Mutating a minibinder against a Micrococcales M16 peptidase protein

The target was a peptidase M16 C-terminal domain-containing protein from Micrococcales.

Target sequence: MLLGGRGPAAGDPRRFTMSVLNAVLGGGMSSRLFQEIREKRGLAYSTYSFSAGYTEAGIFGLYAGCTPARVAEVVGLMDEQWRLLAEEPLSDGELRRAVGQLSGQLVLGLEDTSSRMARLTRSEIATGELWTLEETLAAVRAVTADEVAALAADLRSRPRSLVVVGPFEHDLAGELLAGLA

Starting binder: GDDDDEDDELRIMIVILVNGDDKKYEKRMDKLTDKLLKKYAKNLNGKYKKIKFKDKDGKDRIAYLLKIELPGSKKSKKKFAFKVLENMDDLYDQ

Predicted structure:
């Protein structure tokens, strides 16, 4: 199932805040979605958050794969985690852990890219990439808890869409709406 | 086989939750929801319900509830769900 809405467009100045938001919400095993839905309750096989930016628009969403019997409960939990992120700024500890995790992923991804580029075309790209990584890491480290909460609130203030694919014998709409209300 | 029949019987439920306190916005959302049905359900007699209610904070809300039955595999229906999100940008503009 997908619960989603508007997200930042490509090149939006809040893209680094969005990356930190996803790291906290649904970006790995220590994320809130993983902890609250999969680790604590065993309600989903897979759960994460994501965003994609386009030229003039973007999307932000939450995903979970679960049995039909658990859909309404999982929808409620996903929406609750989005609400909590919007209403309760992160602790300094949670923010630092998310920034550290994201920074590590960026470093490993760039080294992988630089290694591939070195195999294909030697020397033409080496020094500019180090400058770009440092700027990106600085931007990620500058993200504040208040900025994450403000972005989560802005995303949630827009229309929300829930898309469910599954075998259901009756109209689940009332149950799904109760989970979102 | 049974797996093919099970995949073809999978249903898609879409809930669109919007603010309900602006009639001009509601009229726009009605049109966009109709357009969504025509684009994705024209061969399947798709319908939607519009439910007006007050949320837990007492604010007026509208839910658009679409039930769409599409033939195809579970994988193709998941791809459709992502397409719905990608094409909802007009619905997200307030």
């Amino acid at each position: 199932m997908l619960l989603g809405g508007r997200g930042p467009a490509a090149g939006d100045p809040r893209r680094f805040t969005m990356s930190v938001l996803n790291a906290v919400l649904g970006g790995g095993m220590s994320s809130r979605l993983f902890q609250e839905i999969r680790e604590k309750r065993g309600l989903a096989y897979s759960t994460y958050s994501f965003s994609a930016g386009y030229t003039e628009a973007g999307i932000f969403g939450l995903y979970a794969g679960c049995t039909p019997a658990r859909v309404a409960e999982v929808v409620g939990l996903m929406d609750e985690q989005w609400r909590l992120l919007a209403e309760e700024p992160l602790s300094d500890g949670e923010l630092r852990r998310a920034v550290g995790q994201l920074s590590g992923q960026l470093v490993l991804g760039l080294e992988d890219t630089s290694s591939r580029m070195a195999r294909l075309t030697r020397s033409e790209i080496a020094t500019g990439e180090l400058w770009t990584l440092e700027e990106t890491l600085a931007a990620v480290r500058a993200v504040t808890a208040d900025e994450v909460a403000a972005l989560a609130a802005d995303l949630r203030s827009r229309p929300r869409s829930l898309v469910v694919v599954g075998p259901f014998e009756h109209d689940l709409a009332g149950e799904l709406l109760a989970g979102l209300a | 086989g049974d797996d093919d029949d099970e995949d073809d019987e999978l249903r898609i439920m879409i809930v669109i939750l919007v603010n309900g306190d602006d009639k001009k916005y509601e009229k726009r959302m009605d049109k966009l929801t109709d357009k969504l049905l025509k684009k994705y359900a024209k061969n399947l007699n798709g319908k939607y319900k519009k439910i007006k209610f007050k949320d837990k904070d007492g604010k007026d809300r509208i839910a658009y509830l679409l039930k769409i039955e599409l033939p195809g595999s579970k994988k193709s229906k998941k791809k459709f769900a992502f397409k719905v999100l990608e094409n909802m940008d007009d619905l997200y503009d307030q």

All structures, and all verdicts on whether a mutation helped binding, were computed rather than measured.

Design 1 carried Ile12Ala/Lys49Arg/Ala63Arg/Ala81Thr. The binder's Ile12, Ala63 and Ala81 had rested against target Val165, Leu177 and Val163 respectively, while Lys49 grazed target Asp171. The predicted verdict was strongly detrimental. No reliable complex emerged. Lost hydrophobic contact or crowding may have been responsible, but the mutations could not be judged separately.

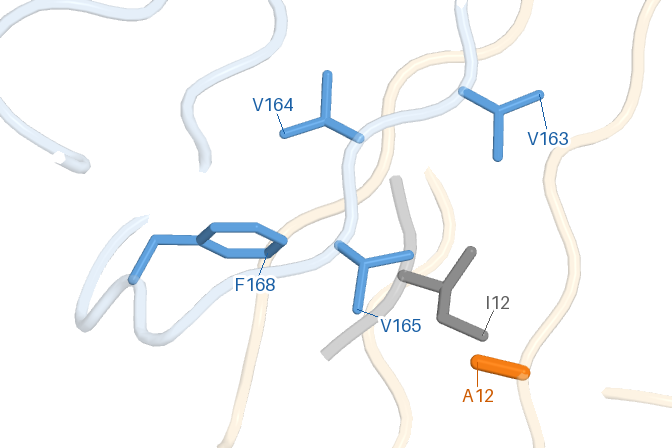
Ile12Ala overlaid on the earlier pose, with the old side chain gray, the new one orange, and target Val163, Val164, Val165 and Phe168 blue. In every panel, a dashed line is a polar contact in that particular model; the discussion ignores those that don't recur across predictions.

Design 2 tried Phe82Ile in the binder's third helix, where the ring had lain against target Leu2 and Phe50. With it in place, predicted binding fell. Isoleucine only brushed those residues and target Ile59, suggesting that this patch needed the reach of the aromatic ring.

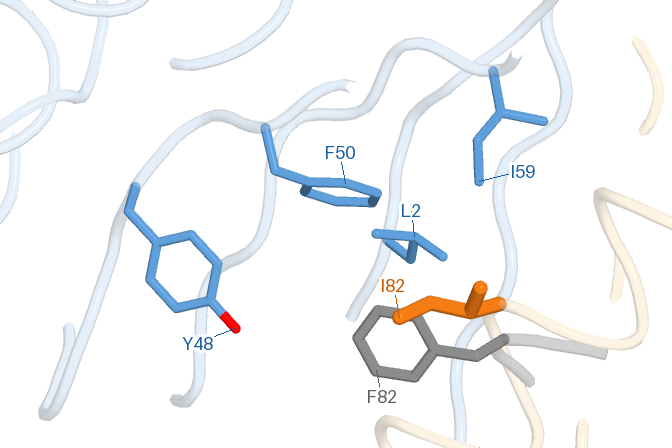
Phe82Ile beside target Leu2, Tyr48, Phe50 and Ile59.

Design 3 put Ile14Asn into the binder's first strand, at a contact with target Val163. In the predictions it badly underperformed the current lead, still the starting binder. It could not be placed confidently on the target, perhaps because a polar amide suited this hydrophobic spot poorly or weakened the strand.

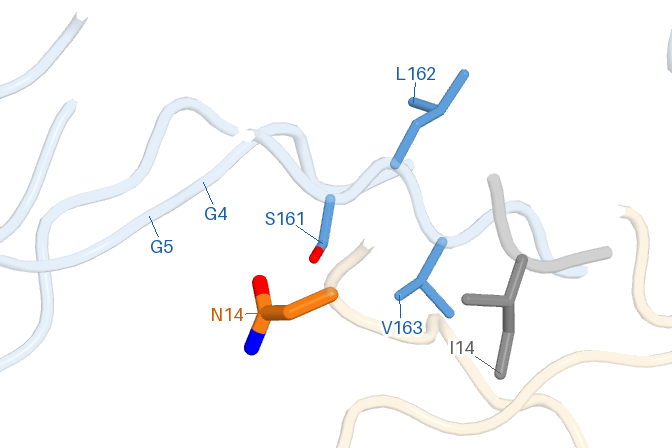
Ile14Asn overlaid on the earlier pose, near target Ser161, Leu162 and Val163.

Design 4 made Glu86Lys in the third helix, where glutamate had skimmed target Tyr54 and Ile59. The variant was predicted to gain affinity and became the current lead. Lysine settled against Tyr54, plausibly because its long, positively charged side chain suited an aromatic ring.

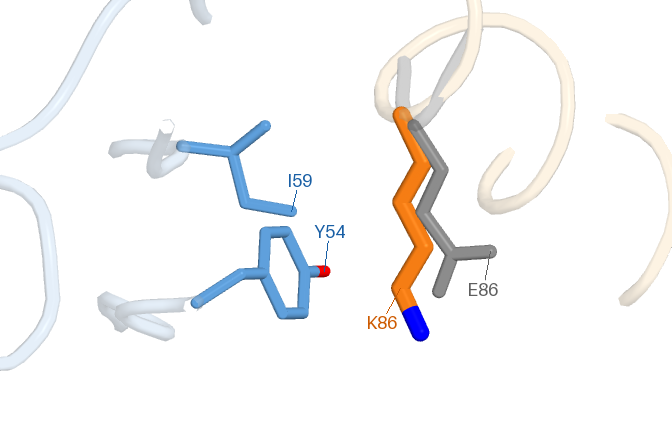
Glu86Lys beside target Tyr54 and Ile59.

Design 5 tested Tyr92Trp in the same helix. The tyrosine had contacted target Gly5, Arg6, Pro159 and Ser161, hydrogen-bonding to the serine. The computed verdict was detrimental. Tryptophan kept most of the packing but lost the Arg6 contact and the hydrogen bond, so the tyrosine hydroxyl probably mattered.

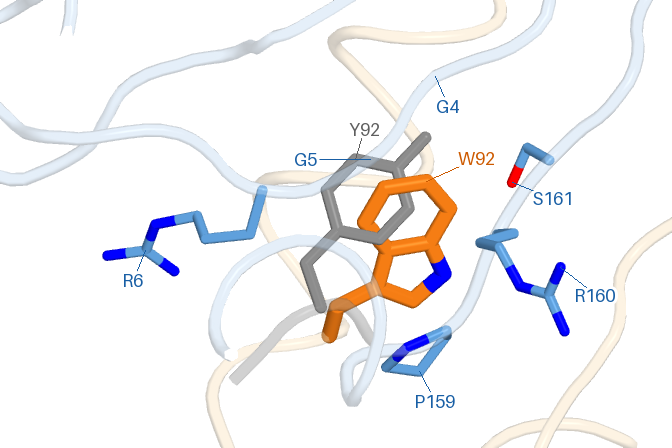
Tyr92Trp among target Gly5, Arg6, Pro159 and Ser161.

Design 6 introduced Ile51Val in the second strand, where isoleucine had touched target Leu177. With valine there, predicted binding rose, and the mutation was kept. The Leu177 contact survived, and elsewhere binder Arg11 gained a hydrogen bond to the backbone of target Phe168. The smaller side chain may have let the binder settle differently, though the local contact did not explain the gain.

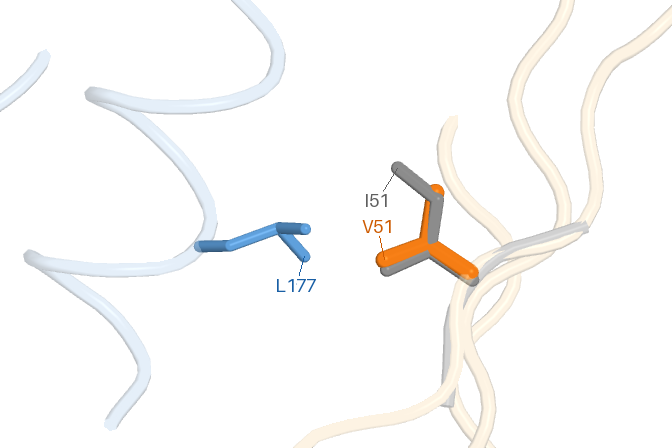
Ile51Val next to target Leu177.

Design 7 combined Met13Ile/Ile16Asn in the first strand. Met13 had paired its backbone with target Val164 and touched target Leu176, while Ile16 had grazed target Arg160 and Ser161. The pair outperformed the current lead in the predictions and replaced it. Ile13 kept methionine's contacts and added target Phe168, while Asn16 still made only glancing contact. A branched, strand-favoring residue at position 13 was a plausible benefit, but neither mutation was tested alone.

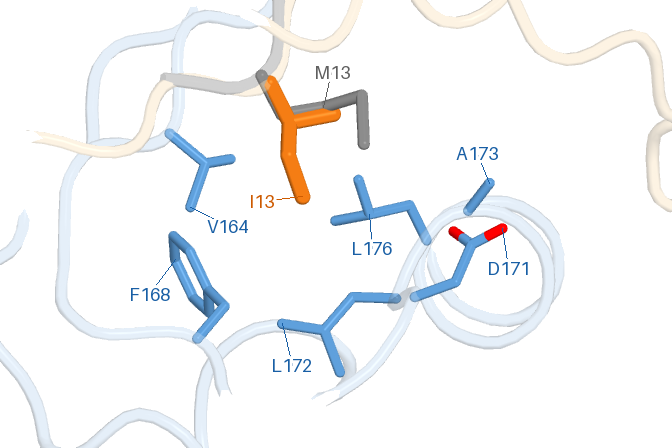
Met13Ile near target Val164, Phe168 and Leu176.

Design 8 was Asp89Gly in the third helix. Aspartate had touched target Gly5 and held target Arg6 through hydrogen bonds and a salt bridge. The variant was expected to keep about the same affinity and was not adopted. Glycine hardly reached Arg6, but binder Asp90 took over the salt bridge, which may have compensated.

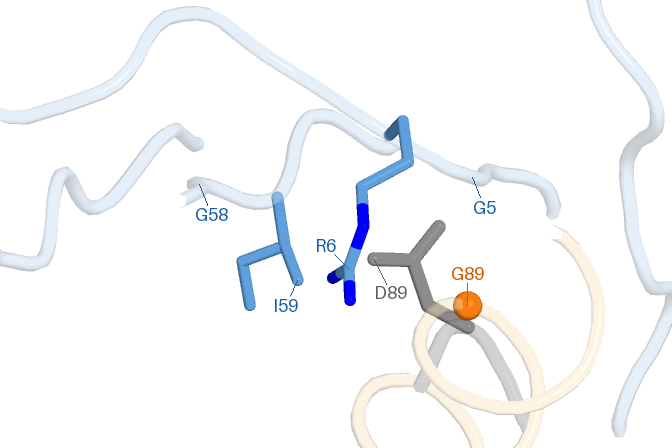
Asp89Gly beside target Gly5 and Arg6.

Design 9 carried Ile12Gln/Leu17Phe/Phe53Ser/Leu85Arg. Binder Ile12, Leu17 and Phe53 had contacted target Val165, Arg160 and Leu177 respectively, and Leu85 had nestled among target residues including Leu2, Phe50, Ile59 and Val163. The set was computed to be severely detrimental and gave no dependable bound structure. Making hydrophobic contacts polar or charged was the likely problem, although no single mutation could be blamed.

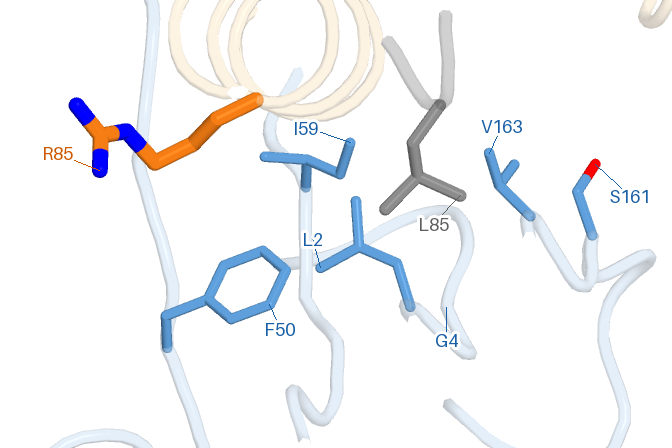
Leu85Arg overlaid on the earlier pose, among target Leu2, Phe50, Ile59 and Val163.

Design 10 combined Glu6Asn/Asn16Ile/Asp89Asn/Tyr92His. Binder Glu6 had made no steady contact and Asn16 only light ones. Asp89 had held target Arg6, and Tyr92 had hydrogen-bonded to target Ser161 and the Arg160 backbone. With these mutations in place, predicted binding fell sharply. Positions 6 and 16 engaged the target no more than before, Asn89 bonded to the target's Gly5 backbone instead of Arg6, and His92 retained only target Pro159. Losing both sets of polar contacts together may have explained the drop.

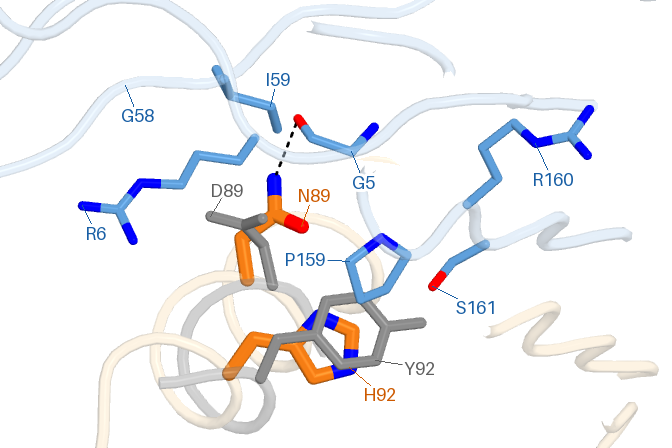
Asp89Asn and Tyr92His near target Gly5, Arg6, Pro159, Arg160 and Ser161.

Design 11 made Lys67Thr at a third-strand position with no lasting target contact. It was predicted to underperform the current lead. Threonine made no steady contact either, so the interface offered no clear explanation.

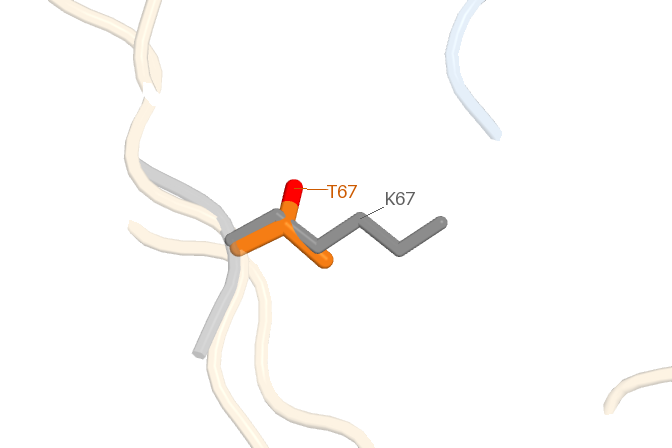
Lys67Thr, with no target residue close enough to draw.

Design 12 paired Arg11Lys/Met88Val. Arg11, in the first strand, had bonded to the backbones of target Gly166 and Phe168 and leaned on the latter, while Met88, in the third helix, had rested on target Ser161. The variant was predicted to lose affinity. Lys11 preserved arginine's contacts, whereas Val88 scarcely reached Ser161, which hinted at the shorter side chain as the cause without isolating it.

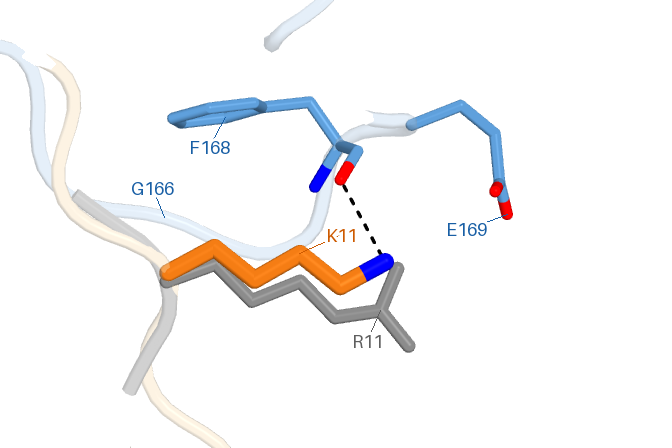
Arg11Lys beside target Gly166, Phe168 and Glu169.

Design 13 carried Arg11Lys/Tyr25Met/Leu44His/Asp89Gly. Binder Arg11 and Asp89 had the contacts already described. In the second helix, Tyr25 had touched target Pro159 and Leu44 had no steady target partner. The predicted verdict was beneficial, and the whole set was carried forward. Lys11 kept its backbone bonds, reached target His170 and formed a salt bridge with target Glu169. Gly89 bonded to target Arg6 through its backbone, Met25 and His44 made no steady contact, and binder Asn16 gained a hydrogen bond to target Ser161. The new polar contacts may have helped, but Lys11 had lacked that salt bridge in design 12, so the credit belonged to the combination.

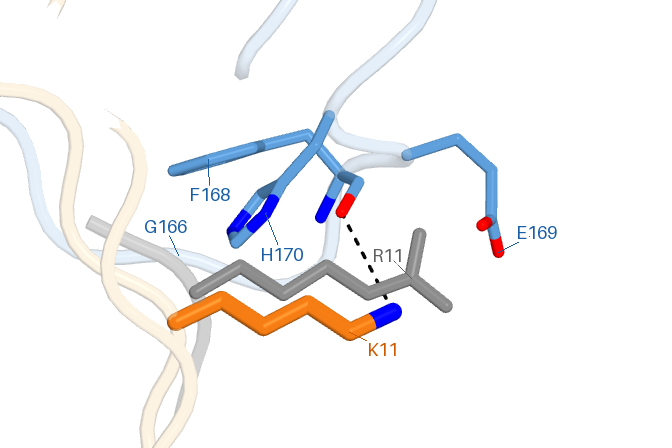
Arg11Lys beside target Gly166, Phe168, Glu169 and His170.

Design 14 tried Ile12Val/Asn16Ile, where Ile12 had packed against target Val165 and Asn16 had bonded to target Ser161. With both in place, modelled binding fell. Val12 only skimmed target Val164 and Val165, and Ile16 lost the hydrogen bond. Either loss could have contributed.

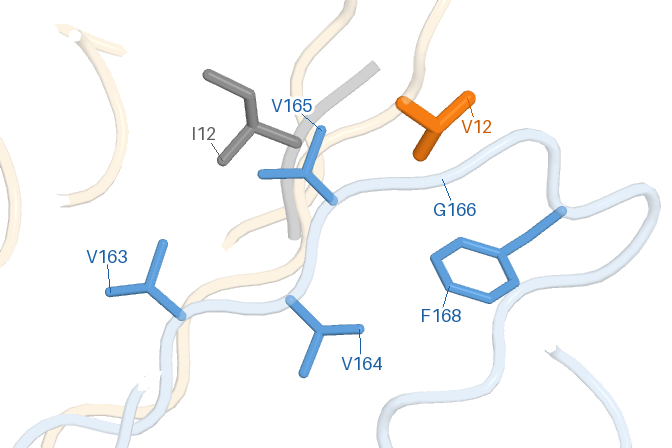
Ile12Val near target Val163, Val164, Val165 and Phe168.

Design 15 made Glu6Asp in the first helix, where glutamate had no stable target contact. It roughly matched the current lead in predicted binding and was not kept. Aspartate also stayed unengaged, which probably explained the indifference.

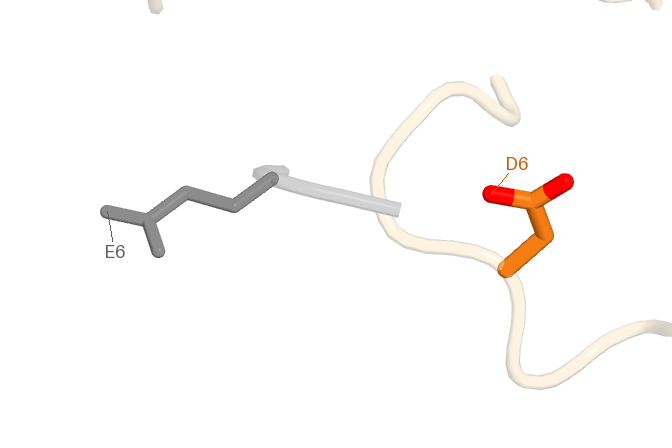
Glu6Asp, with the old binder overlaid on the new pose and no target residue close enough to draw.

The best overall was design 13, predicted to bind far better than the start and modelled with a confident interface. It carried Arg11Lys/Met13Ile/Ile16Asn/Tyr25Met/Leu44His/Ile51Val/Glu86Lys/Asp89Gly.

Final binder: GDDDDEDDELKIIIVNLVNGDDKKMEKRMDKLTDKLLKKYAKNHNGKYKKVKFKDKDGKDRIAYLLKIELPGSKKSKKKFAFKVLKNMGDLYDQ

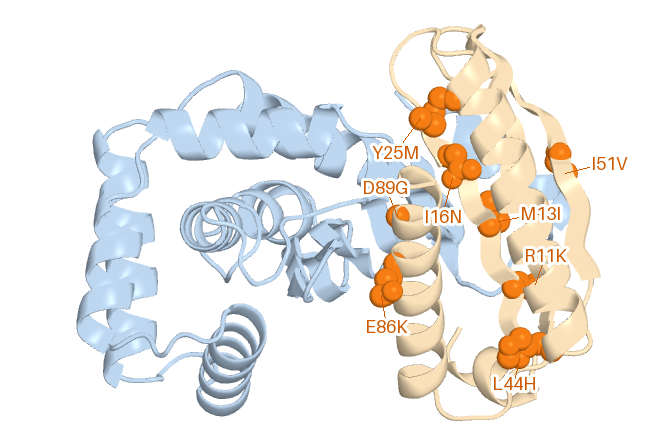
The final complex, with the target pale blue, the binder pale orange, and side chains that differ from the start as orange spheres.

For this target, the predictions favored a binder strand that paired its backbone, at positions 11, 13, 15 and 17, with target Gly166, Val164, Leu162 and Arg160. The preferred strand had isoleucines at 12, 13 and 14, Lys11 near target Glu169, and Asn16 by target Ser161, although only position 14 was tested alone. On the second strand, valine was preferred to isoleucine at 51, while Phe53 covered target Leu177.

Along the binder's third helix, the predictions favored aromatic Phe82 and hydrophobic Leu85 against target Leu2 and Phe50, Lys86 against target Tyr54, and a hydrogen-bonding Tyr92 beside target Pro159. A long side chain at 88 probably helped too. Asp89 was dispensable, apparently because nearby binder acids could pair with target Arg6. The predictions argued against shrinking Phe82, replacing Tyr92, putting polar or charged groups into the hydrophobic contacts, and assuming that a residue off the interface, such as Lys67, was free to change.